# Tuning a minibinder against an ESAT-6-like protein

The target is an ESAT-6-like protein, a small and largely helical chain.

Target sequence: MAQRILITPDQVDAVAAQFRQGREESQQIIDRLNQQVQNMEGQWDGMTKQRFFQEFQEAKKSMDNFTQLLESISQELTHIANKFRQADNG

The site combines a loop near the target's N-terminus, including Leu6 and Ile7, with helical surface from Pro9 to Phe19 and from Glu55 to Phe84. A 70-residue minibinder meets it mainly through two helices.

Starting binder: SSSSIKALFTKLYVKAFAALFKVLLKFMGDPEEAKELVIRKAKRYLSGEADIEEVEKALEEVYKEVEEES

This is the structural model for those sequences.
Amino acid sequence: MAQRILITPDQVDAVAAQFRQGREESQQIIDRLNQQVQNMEGQWDGMTKQRFFQEFQEAKKSMDNFTQLLESISQELTHIANKFRQADNG
Amino acid sequence: SSSSIKALFTKLYVKAFAALFKVLLKFMGDPEEAKELVIRKAKRYLSGEADIEEVEKALEEVYKEVEEES
């Protein structure tokens, strides 16, 4: 009946922090790439430029969704660890 | 080019879900409950059946890895 627990709530929180750091680092990369692409927009003309920027905007939406996933995972893990601590104390 | 970018992001999503599953297996102790949680979350971010199948395959690999550690 009892659930098997192989790691502690503190260890779960440490993993949550790793996801949060990963999300922060990913966001910094995304922001830097977006800035570089925006800087290029004024330097080129033509249909090839327009298609590239369209494809980049689609990729950016995927990157933004990925950072949202990383944050969601971090919050889920923190919530689960805290829920266990409350049950253990109560 | 768009296909290749999409494939890259699918692999990143799969890695994130595999990491989540590994923690849940070690913390929750019920493999089926952990799998259901991860698949439910994956379906919020991935719309294709092939992408979900790739997640399921990665979770199977994680299950074997954790089983060997115990």

Nothing here was tested in the laboratory: all structures and changes in binding are model predictions. Each variant is built on, and compared with, the best design so far, called the parent sequence. Mutations are always in the binder.

## 1. F27M and K41L

Binder Phe27, on helix 1, nestles among target Ile7, Pro9, Val12, Ile80 and Phe84. Lys41, on helix 2, lies against target Leu69, hydrogen-bonds to Ser72 and forms a salt bridge with Glu76.

The calculation disfavors this variant and cannot place it reliably on the target. Methionine lacks the broad ring and leucine the charged tip, so either loss could be responsible.

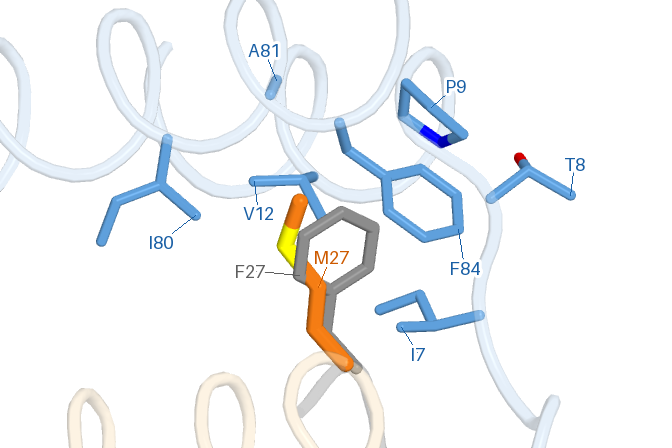
F27M near target Ile7, Val12, Ile80 and Phe84, with the old side chain in gray, the new one in orange and target residues in blue. Throughout, dashed lines are the polar contacts of just the one model drawn; some don't hold up in repeat predictions, and the text doesn't count them.

## 2. F17M and L20W

On helix 1, Phe17 touches target Leu69, while Leu20 rests against target Ile73 and Leu77.

Predicted binding is essentially unchanged, and the starting design remains the parent sequence. Met17 still meets Leu69, and Trp20 keeps the leucine's partners while reaching target Glu76. These positions seem to accept other hydrophobic shapes.

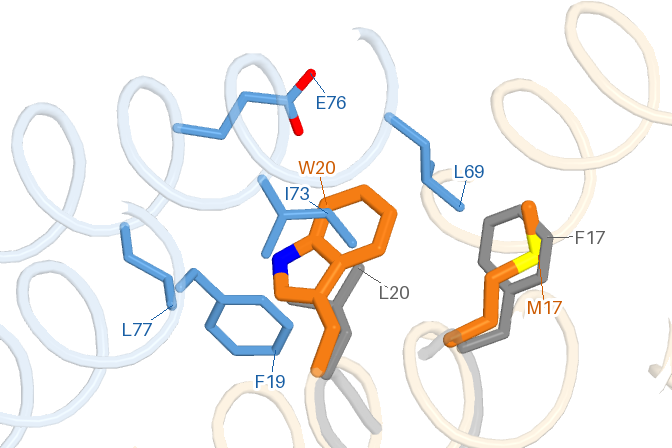
L20W and F17M beside target Leu69, Ile73, Glu76 and Leu77.

## 3. F27Y and G29N

Phe27 occupies the hydrophobic patch around target Ile7 and Phe84. Gly29, in the loop after helix 1, only grazes target Arg4.

Predicted binding is weaker, and the modelled placement is uncertain. Tyrosine's hydroxyl may be awkward to bury, or the loop may need glycine's flexibility.

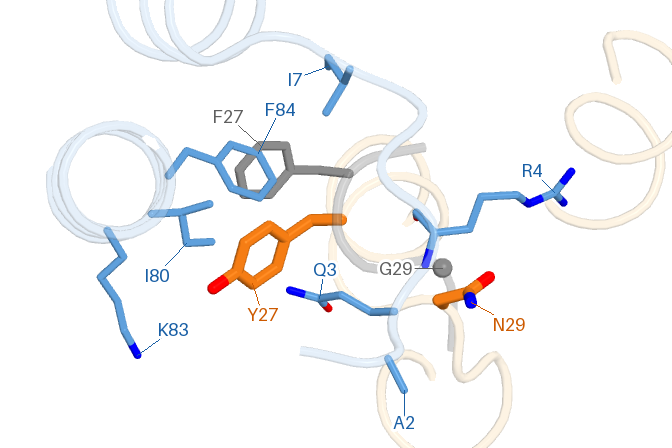
F27Y and G29N with target Arg4, Ile7, Ile80 and Phe84.

## 4. F9N and Y13V

In helix 1, Phe9 covers target Ser62 and Met63. Tyr13 hydrogen-bonds to the backbone of target Ser62 and touches Asn65, Phe66 and Leu69.

The calculation shows no real preference, so neither mutation is kept. Asn9 retains only Ser62, and Val13 only Leu69. The contacts do not explain why this costs so little, but the two rings are apparently dispensable in this background.

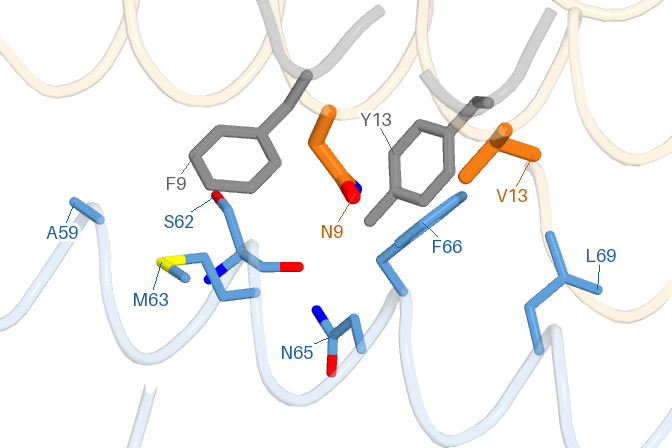
Y13V and F9N facing target Ser62, Met63, Asn65, Phe66 and Leu69.

## 5. Y13K and Y45F

Tyr13 spans the target surface from Ser62 to Leu69. Tyr45, on helix 2, also touches target Leu69.

This variant is strongly favored by the calculation and becomes the parent sequence. Lys13 hydrogen-bonds to target Asn65 while staying against Phe66 and Leu69. Phe45 spreads across target Gln68, Leu69 and Ser72. Lysine's greasy stem and polar tip plausibly suit this mixed surface, and the ring at 45 may settle better without its hydroxyl. Their separate contributions are unknown.

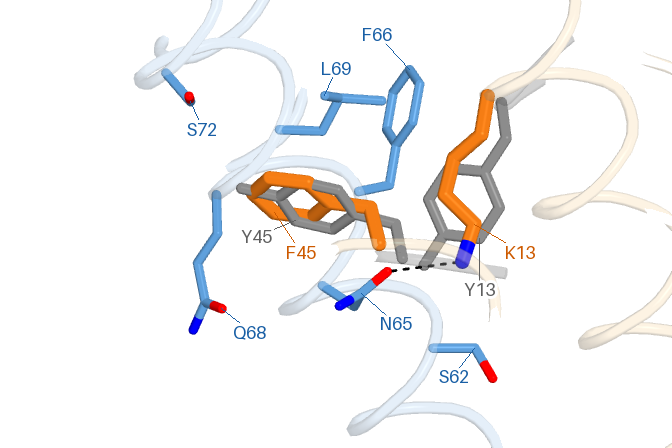
Y13K and Y45F around target Asn65, Phe66, Gln68, Leu69 and Ser72.

## 6. K13P and K41D

Lys13 bonds to target Asn65 and touches Phe66 and Leu69. Lys41 engages target Leu69, Ser72 and Glu76.

Predicted binding is much weaker. Pro13 keeps only Phe66, and Asp41 puts a negative charge beside Glu76. Repulsion where a salt bridge stood is one likely cost. Another is proline itself, which lacks the backbone NH that a helix uses for hydrogen bonding.

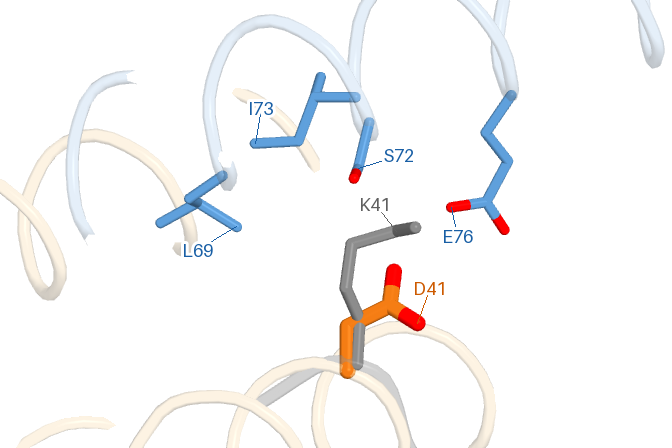
K41D opposite target Leu69, Ser72, Ile73 and Glu76.

## 7. F9Y and A16I

In the current parent sequence, Phe9 contacts target Ser62, Met63 and Phe66. Ala16, midway along helix 1, just brushes target Phe19, Leu69, Leu70 and Ile73.

The pair is disfavored by the calculation. Tyr9 keeps the same partners and Ile16 presses against Phe19 and Phe66, but binder Val23 loses target Val15. The larger residue at 16 may wedge the helices apart, so that added contact here costs contact elsewhere.

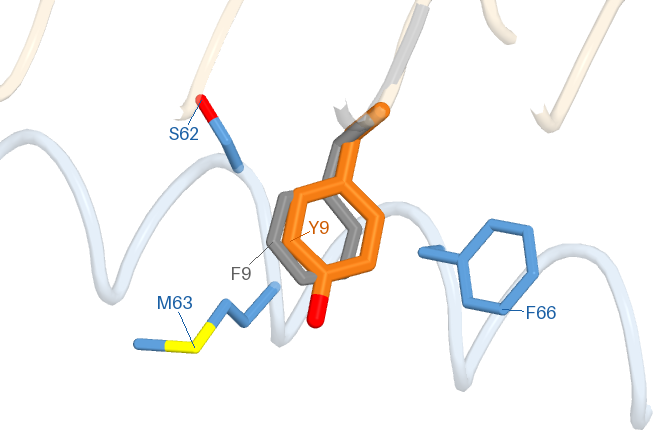
F9Y against target Ser62, Met63 and Phe66.

## 8. F27E and D30K

Phe27 now reaches target Thr8 and Ala81 as well as Ile7, Pro9, Val12, Ile80 and Phe84. Asp30, in the binder's loop, has no lasting partner on the target.

Binding is predicted to weaken. Glu27 retains just Ile7, Val12 and Phe84, and Lys30 finds no steady partner either. Moving a carboxylate out of water into nonpolar surroundings is costly, which makes position 27 the likelier cause.

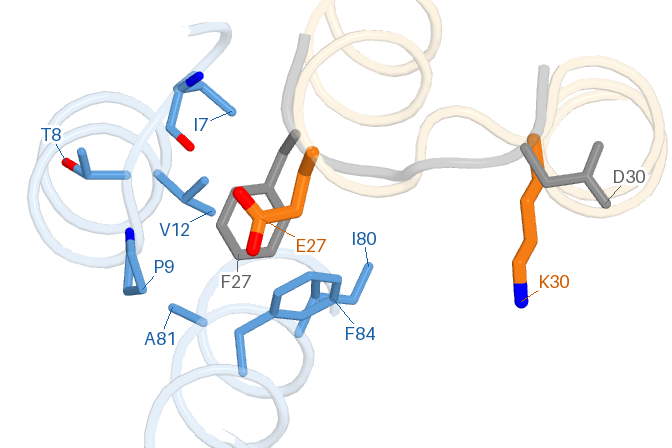
F27E and D30K shown with target Ile7, Pro9, Val12, Ile80 and Phe84.

## 9. L12D and K41R

Binder Leu12, on helix 1, leans on target Phe66. Lys41 lies across target Leu69 and bonds with Ser72 and Glu76.

The calculation heavily disfavors this variant. Asp12 remains beside Phe66, probably a poor neighbor for a charge. Arg41 preserves the salt bridge but loses Ser72 and Leu69, suggesting that positive charge alone does not reproduce lysine's fit.

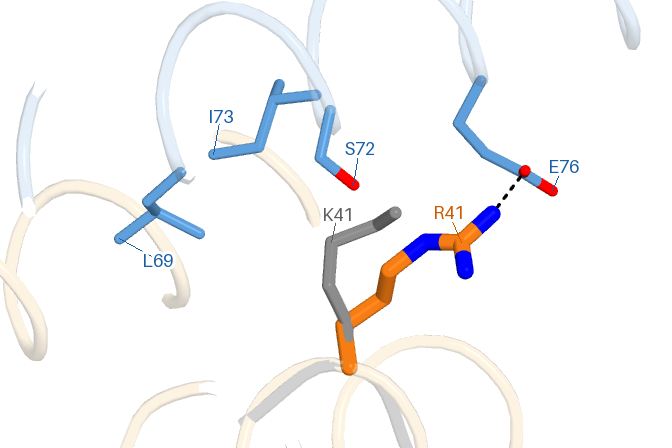
K41R next to target Leu69, Ser72, Ile73 and Glu76.

## 10. L12H and K26W

Leu12 contacts target Phe66. Lys26, near the end of helix 1, lies along target Leu6 and Ile7 and makes backbone hydrogen bonds with them.

The result is far weaker predicted binding. His12 still touches Phe66 but is more polar than leucine. Trp26 keeps the backbone bond to Leu6 and loses the one to Ile7, while binder Phe27 slips off target Ala81. The bulky indole may disturb the fit against the target's loop.

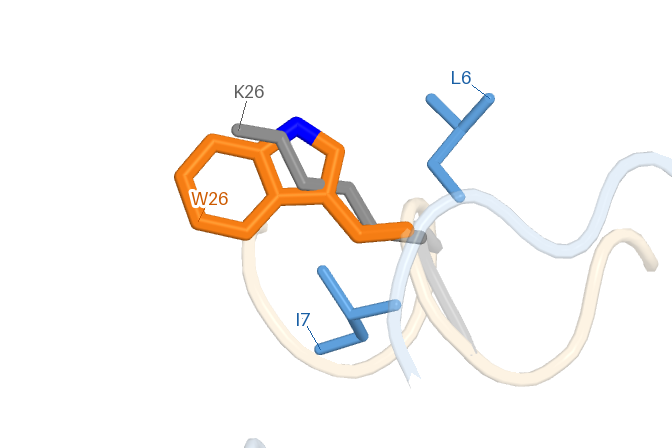
K26W alongside target Leu6 and Ile7.

## 11. L20I and K41H

Leu20 sits against target Ile73 and Leu77, and Lys41 links target Leu69, Ser72 and Glu76.

This combination is strongly disfavored by the calculation. Ile20 keeps the leucine's partners, whereas His41 holds only the hydrogen bond to Ser72. Histidine is shorter than lysine and mostly uncharged at neutral pH, so the missing salt bridge is a plausible cause.

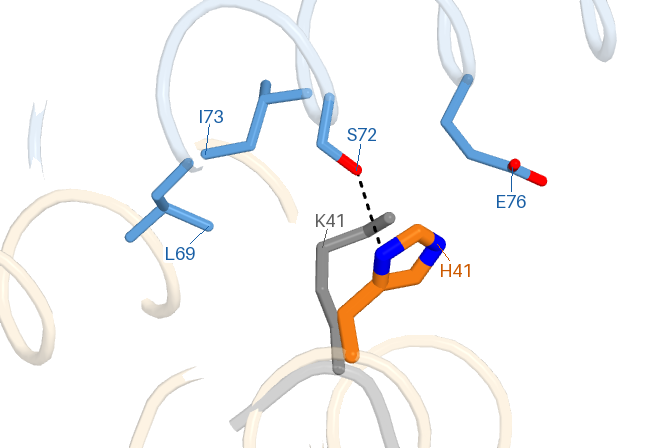
K41H with target Leu69, Ser72, Ile73 and Glu76.

## 12. F9Y and V23L

Phe9 lies over target Ser62, Met63 and Phe66. Val23, on helix 1, touches target Val15.

Predicted binding comes out weaker. Tyr9 has the same neighbors, and Leu23 adds target Ile7 and Leu77. The contacts offer no clear explanation, though leucine may crowd a space that fits valine.

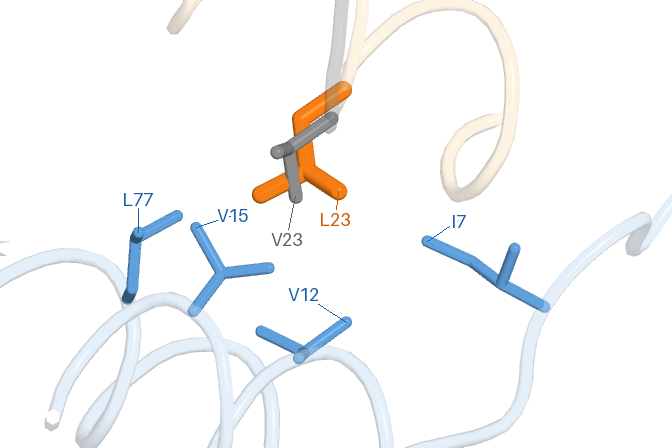
V23L among target Ile7, Val12, Val15 and Leu77.

## 13. F9N and F45A

Phe9 covers target Ser62, Met63 and Phe66, while Phe45 covers target Gln68, Leu69 and Ser72.

The calculation disfavors the variant by a wide margin. Asn9 meets only Ser62, and Ala45 has no steady contact. Binder Lys13 also loses its bond to target Asn65, and Lys41 leaves Leu69. Since F9N was tolerated in variant 4, suspicion falls on position 45, although the background has changed.

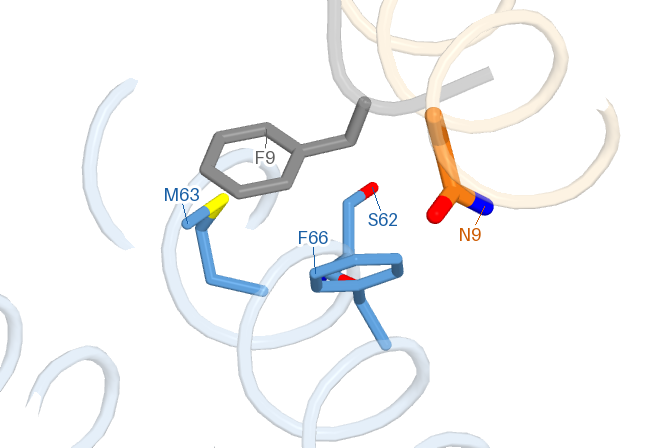
F9N near target Ser62, Met63 and Phe66.

## 14. A16V and F45L

Ala16 is only lightly in touch with target Phe19, Leu69, Leu70 and Ile73. Phe45 lies over target Gln68, Leu69 and Ser72.

Predicted binding is much weaker. Val16 meets Phe66, Leu69 and Leu70, but Leu45 keeps only Leu69, and binder Lys13 no longer hydrogen-bonds to target Asn65. As with A16I, binder Val23 parts from target Val15. Crowding at 16 and reduced coverage at 45 may both contribute.

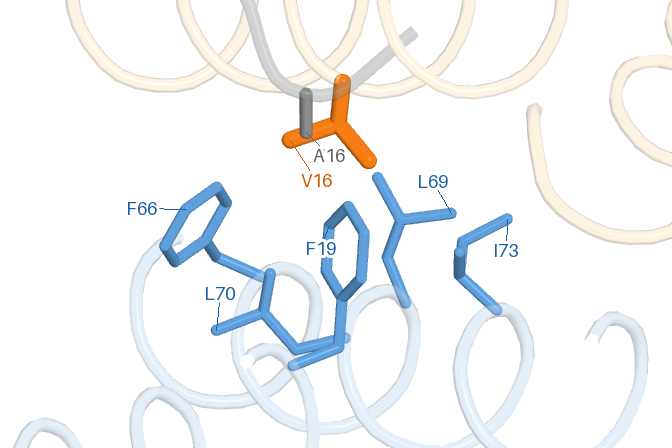
A16V facing target Phe19, Phe66, Leu69, Leu70 and Ile73.

## 15. F9Y and L37R

Phe9 contacts target Ser62, Met63 and Phe66. Leu37, on helix 2, rests against target Glu76.

The calculation favors this variant, which becomes the new parent sequence. Tyr9 keeps the same contacts, Arg37 forms a salt bridge with Glu76, and binder Lys41 gains target Ile73. Giving the acid a charged partner in place of a hydrophobic one is the likely benefit. F9Y also appeared in two disfavored variants, so its own effect is unresolved.

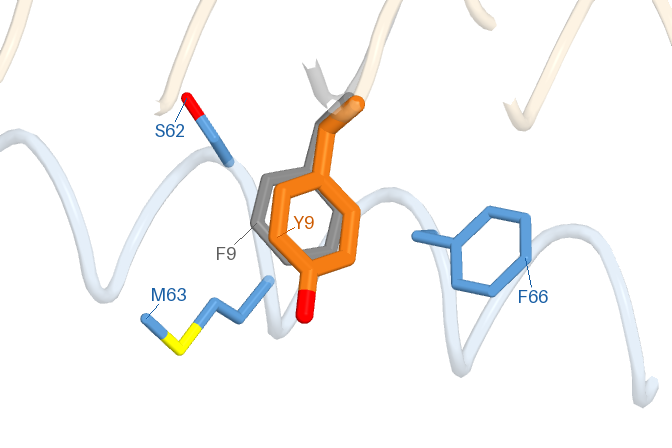
F9Y over target Ser62, Met63 and Phe66.

## 16. V23R and L24K

Val23 now fits among target Val12, Val15 and Leu77. Its helix 1 neighbor Leu24 skims target Glu76, Leu77 and Ile80.

Binding is predicted to be far weaker, and no trustworthy arrangement of the complex emerges. Long, charged side chains probably cannot be accommodated on this mostly hydrophobic stretch, especially in valine's small space.

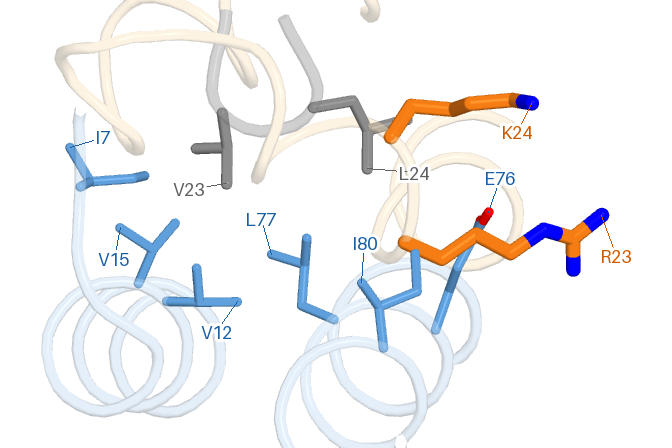
V23R and L24K, with the variant overlaid on the parent sequence's pose, near target Val12, Val15, Glu76, Leu77 and Ile80.

## 17. S2Q and R44S

Ser2, at the start of helix 1, hydrogen-bonds to target Glu55. Arg44, on helix 2, has only marginal contact with target Ser72.

The calculation rates the variant about level with the parent sequence, which is retained. Gln2 trades the Glu55 bonds for contact with target Glu58, and Ser44 has no steady partner. Both positions seem peripheral.

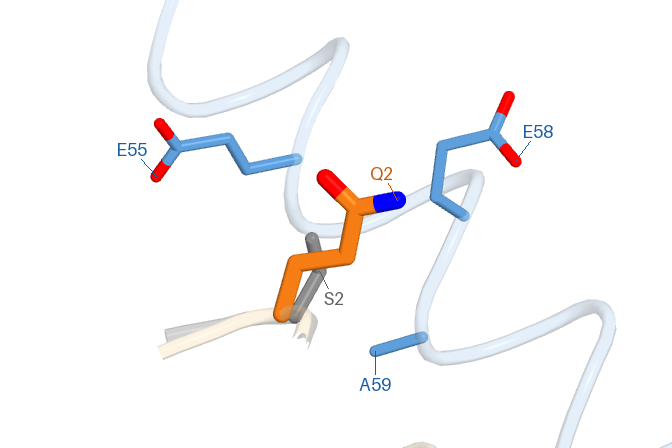
S2Q beside target Glu55, Glu58 and Ala59.

## 18. R37K and F45L

Arg37 forms a salt bridge with target Glu76, and Phe45 spans target Gln68, Leu69 and Ser72.

The pair is strongly disfavored by the calculation. Lys37 makes no lasting contact, perhaps because it lacks arginine's reach. Leu45 again holds only Leu69, and binder Lys13 again loses its bond to target Asn65. That bond disappears whenever Phe45 is made smaller, hinting that the ring steadies the surrounding interface.

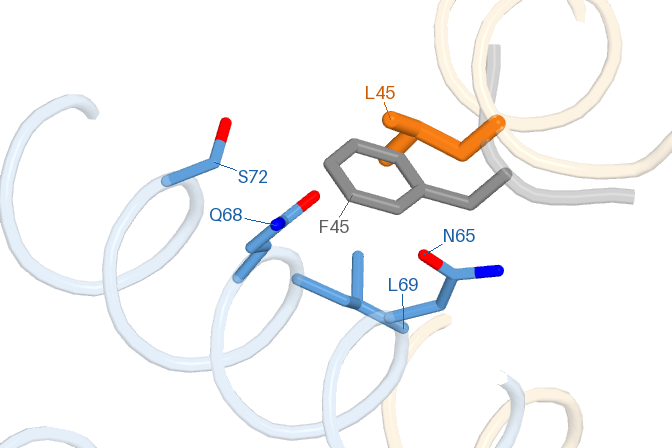
F45L with target Asn65, Gln68, Leu69 and Ser72.

## 19. S1Y and L24Y

Ser1, at the binder's N-terminus, grazes target Glu55. Leu24 lies at the edge of target Glu76, Leu77 and Ile80.

Predicted binding is far weaker. Tyr1 stays marginal, and Tyr24 gains a hydrogen bond to Glu76. However, binder Val23 loses target Val12, and Phe27 loses target Thr8 and Pro9. The ring at 24 may push this end of the helix out of place, costing more than the new bond returns.

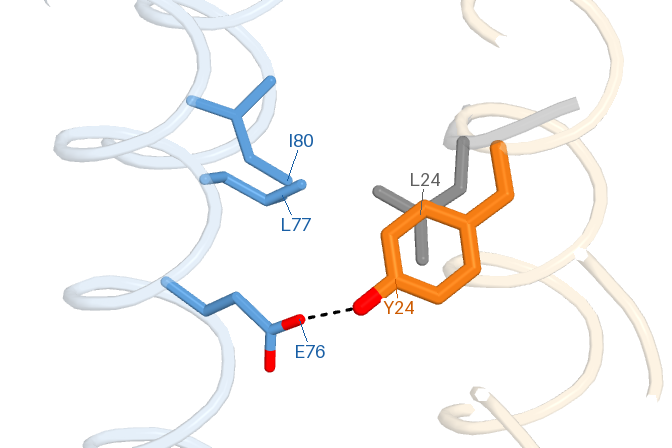
L24Y near target Glu76, Leu77 and Ile80.

## The resulting design

The best design is variant 15, which carries F9Y, Y13K, L37R and Y45F. Its predicted binding is far stronger than that of the starting binder, and its interface is modelled with confidence.

Final binder: SSSSIKALYTKLKVKAFAALFKVLLKFMGDPEEAKERVIRKAKRFLSGEADIEEVEKALEEVYKEVEEES

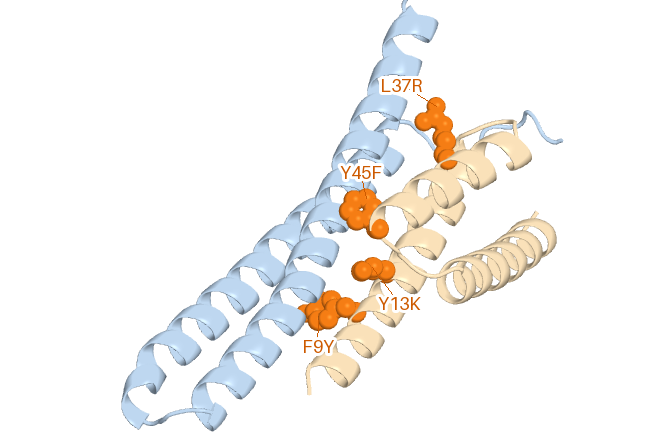
The whole final complex, with the target in pale blue, the binder in pale orange and the side chains that differ from the start as orange spheres.

## What this target wants from a binder

Mutations came in pairs, so preferences at single positions are inferences.

Along helix 1, the predictions favor a closely fitted hydrophobic face. Binder Phe27 fills the patch around target Ile7, Val12, Ile80 and Phe84, and Leu12 meets target Phe66. Ala16 and Val23 appear best kept small, with Leu24 beside them and Lys26 along the target's loop. Binder positions 17 and 20 tolerate some other hydrophobic residues, while 2, 9 and 44 also show latitude.

Where the target is more polar, the predictions favor long, basic side chains: binder Lys13 toward target Asn65, Arg37 toward Glu76, and Lys41 toward both Ser72 and Glu76. Between them and the edge of the site, binder Phe45 provides a flat cover for target Gln68, Leu69 and Ser72.

The predictions argue against charged or polar residues at binder positions 12, 23 and 27, added bulk at 16, 23, 24 and 26, proline within helix 1, an acid facing target Glu76, and a smaller residue at 45. Even swaps between lysine and arginine at 37 or 41 lose modelled contacts, so shape appears to matter alongside charge.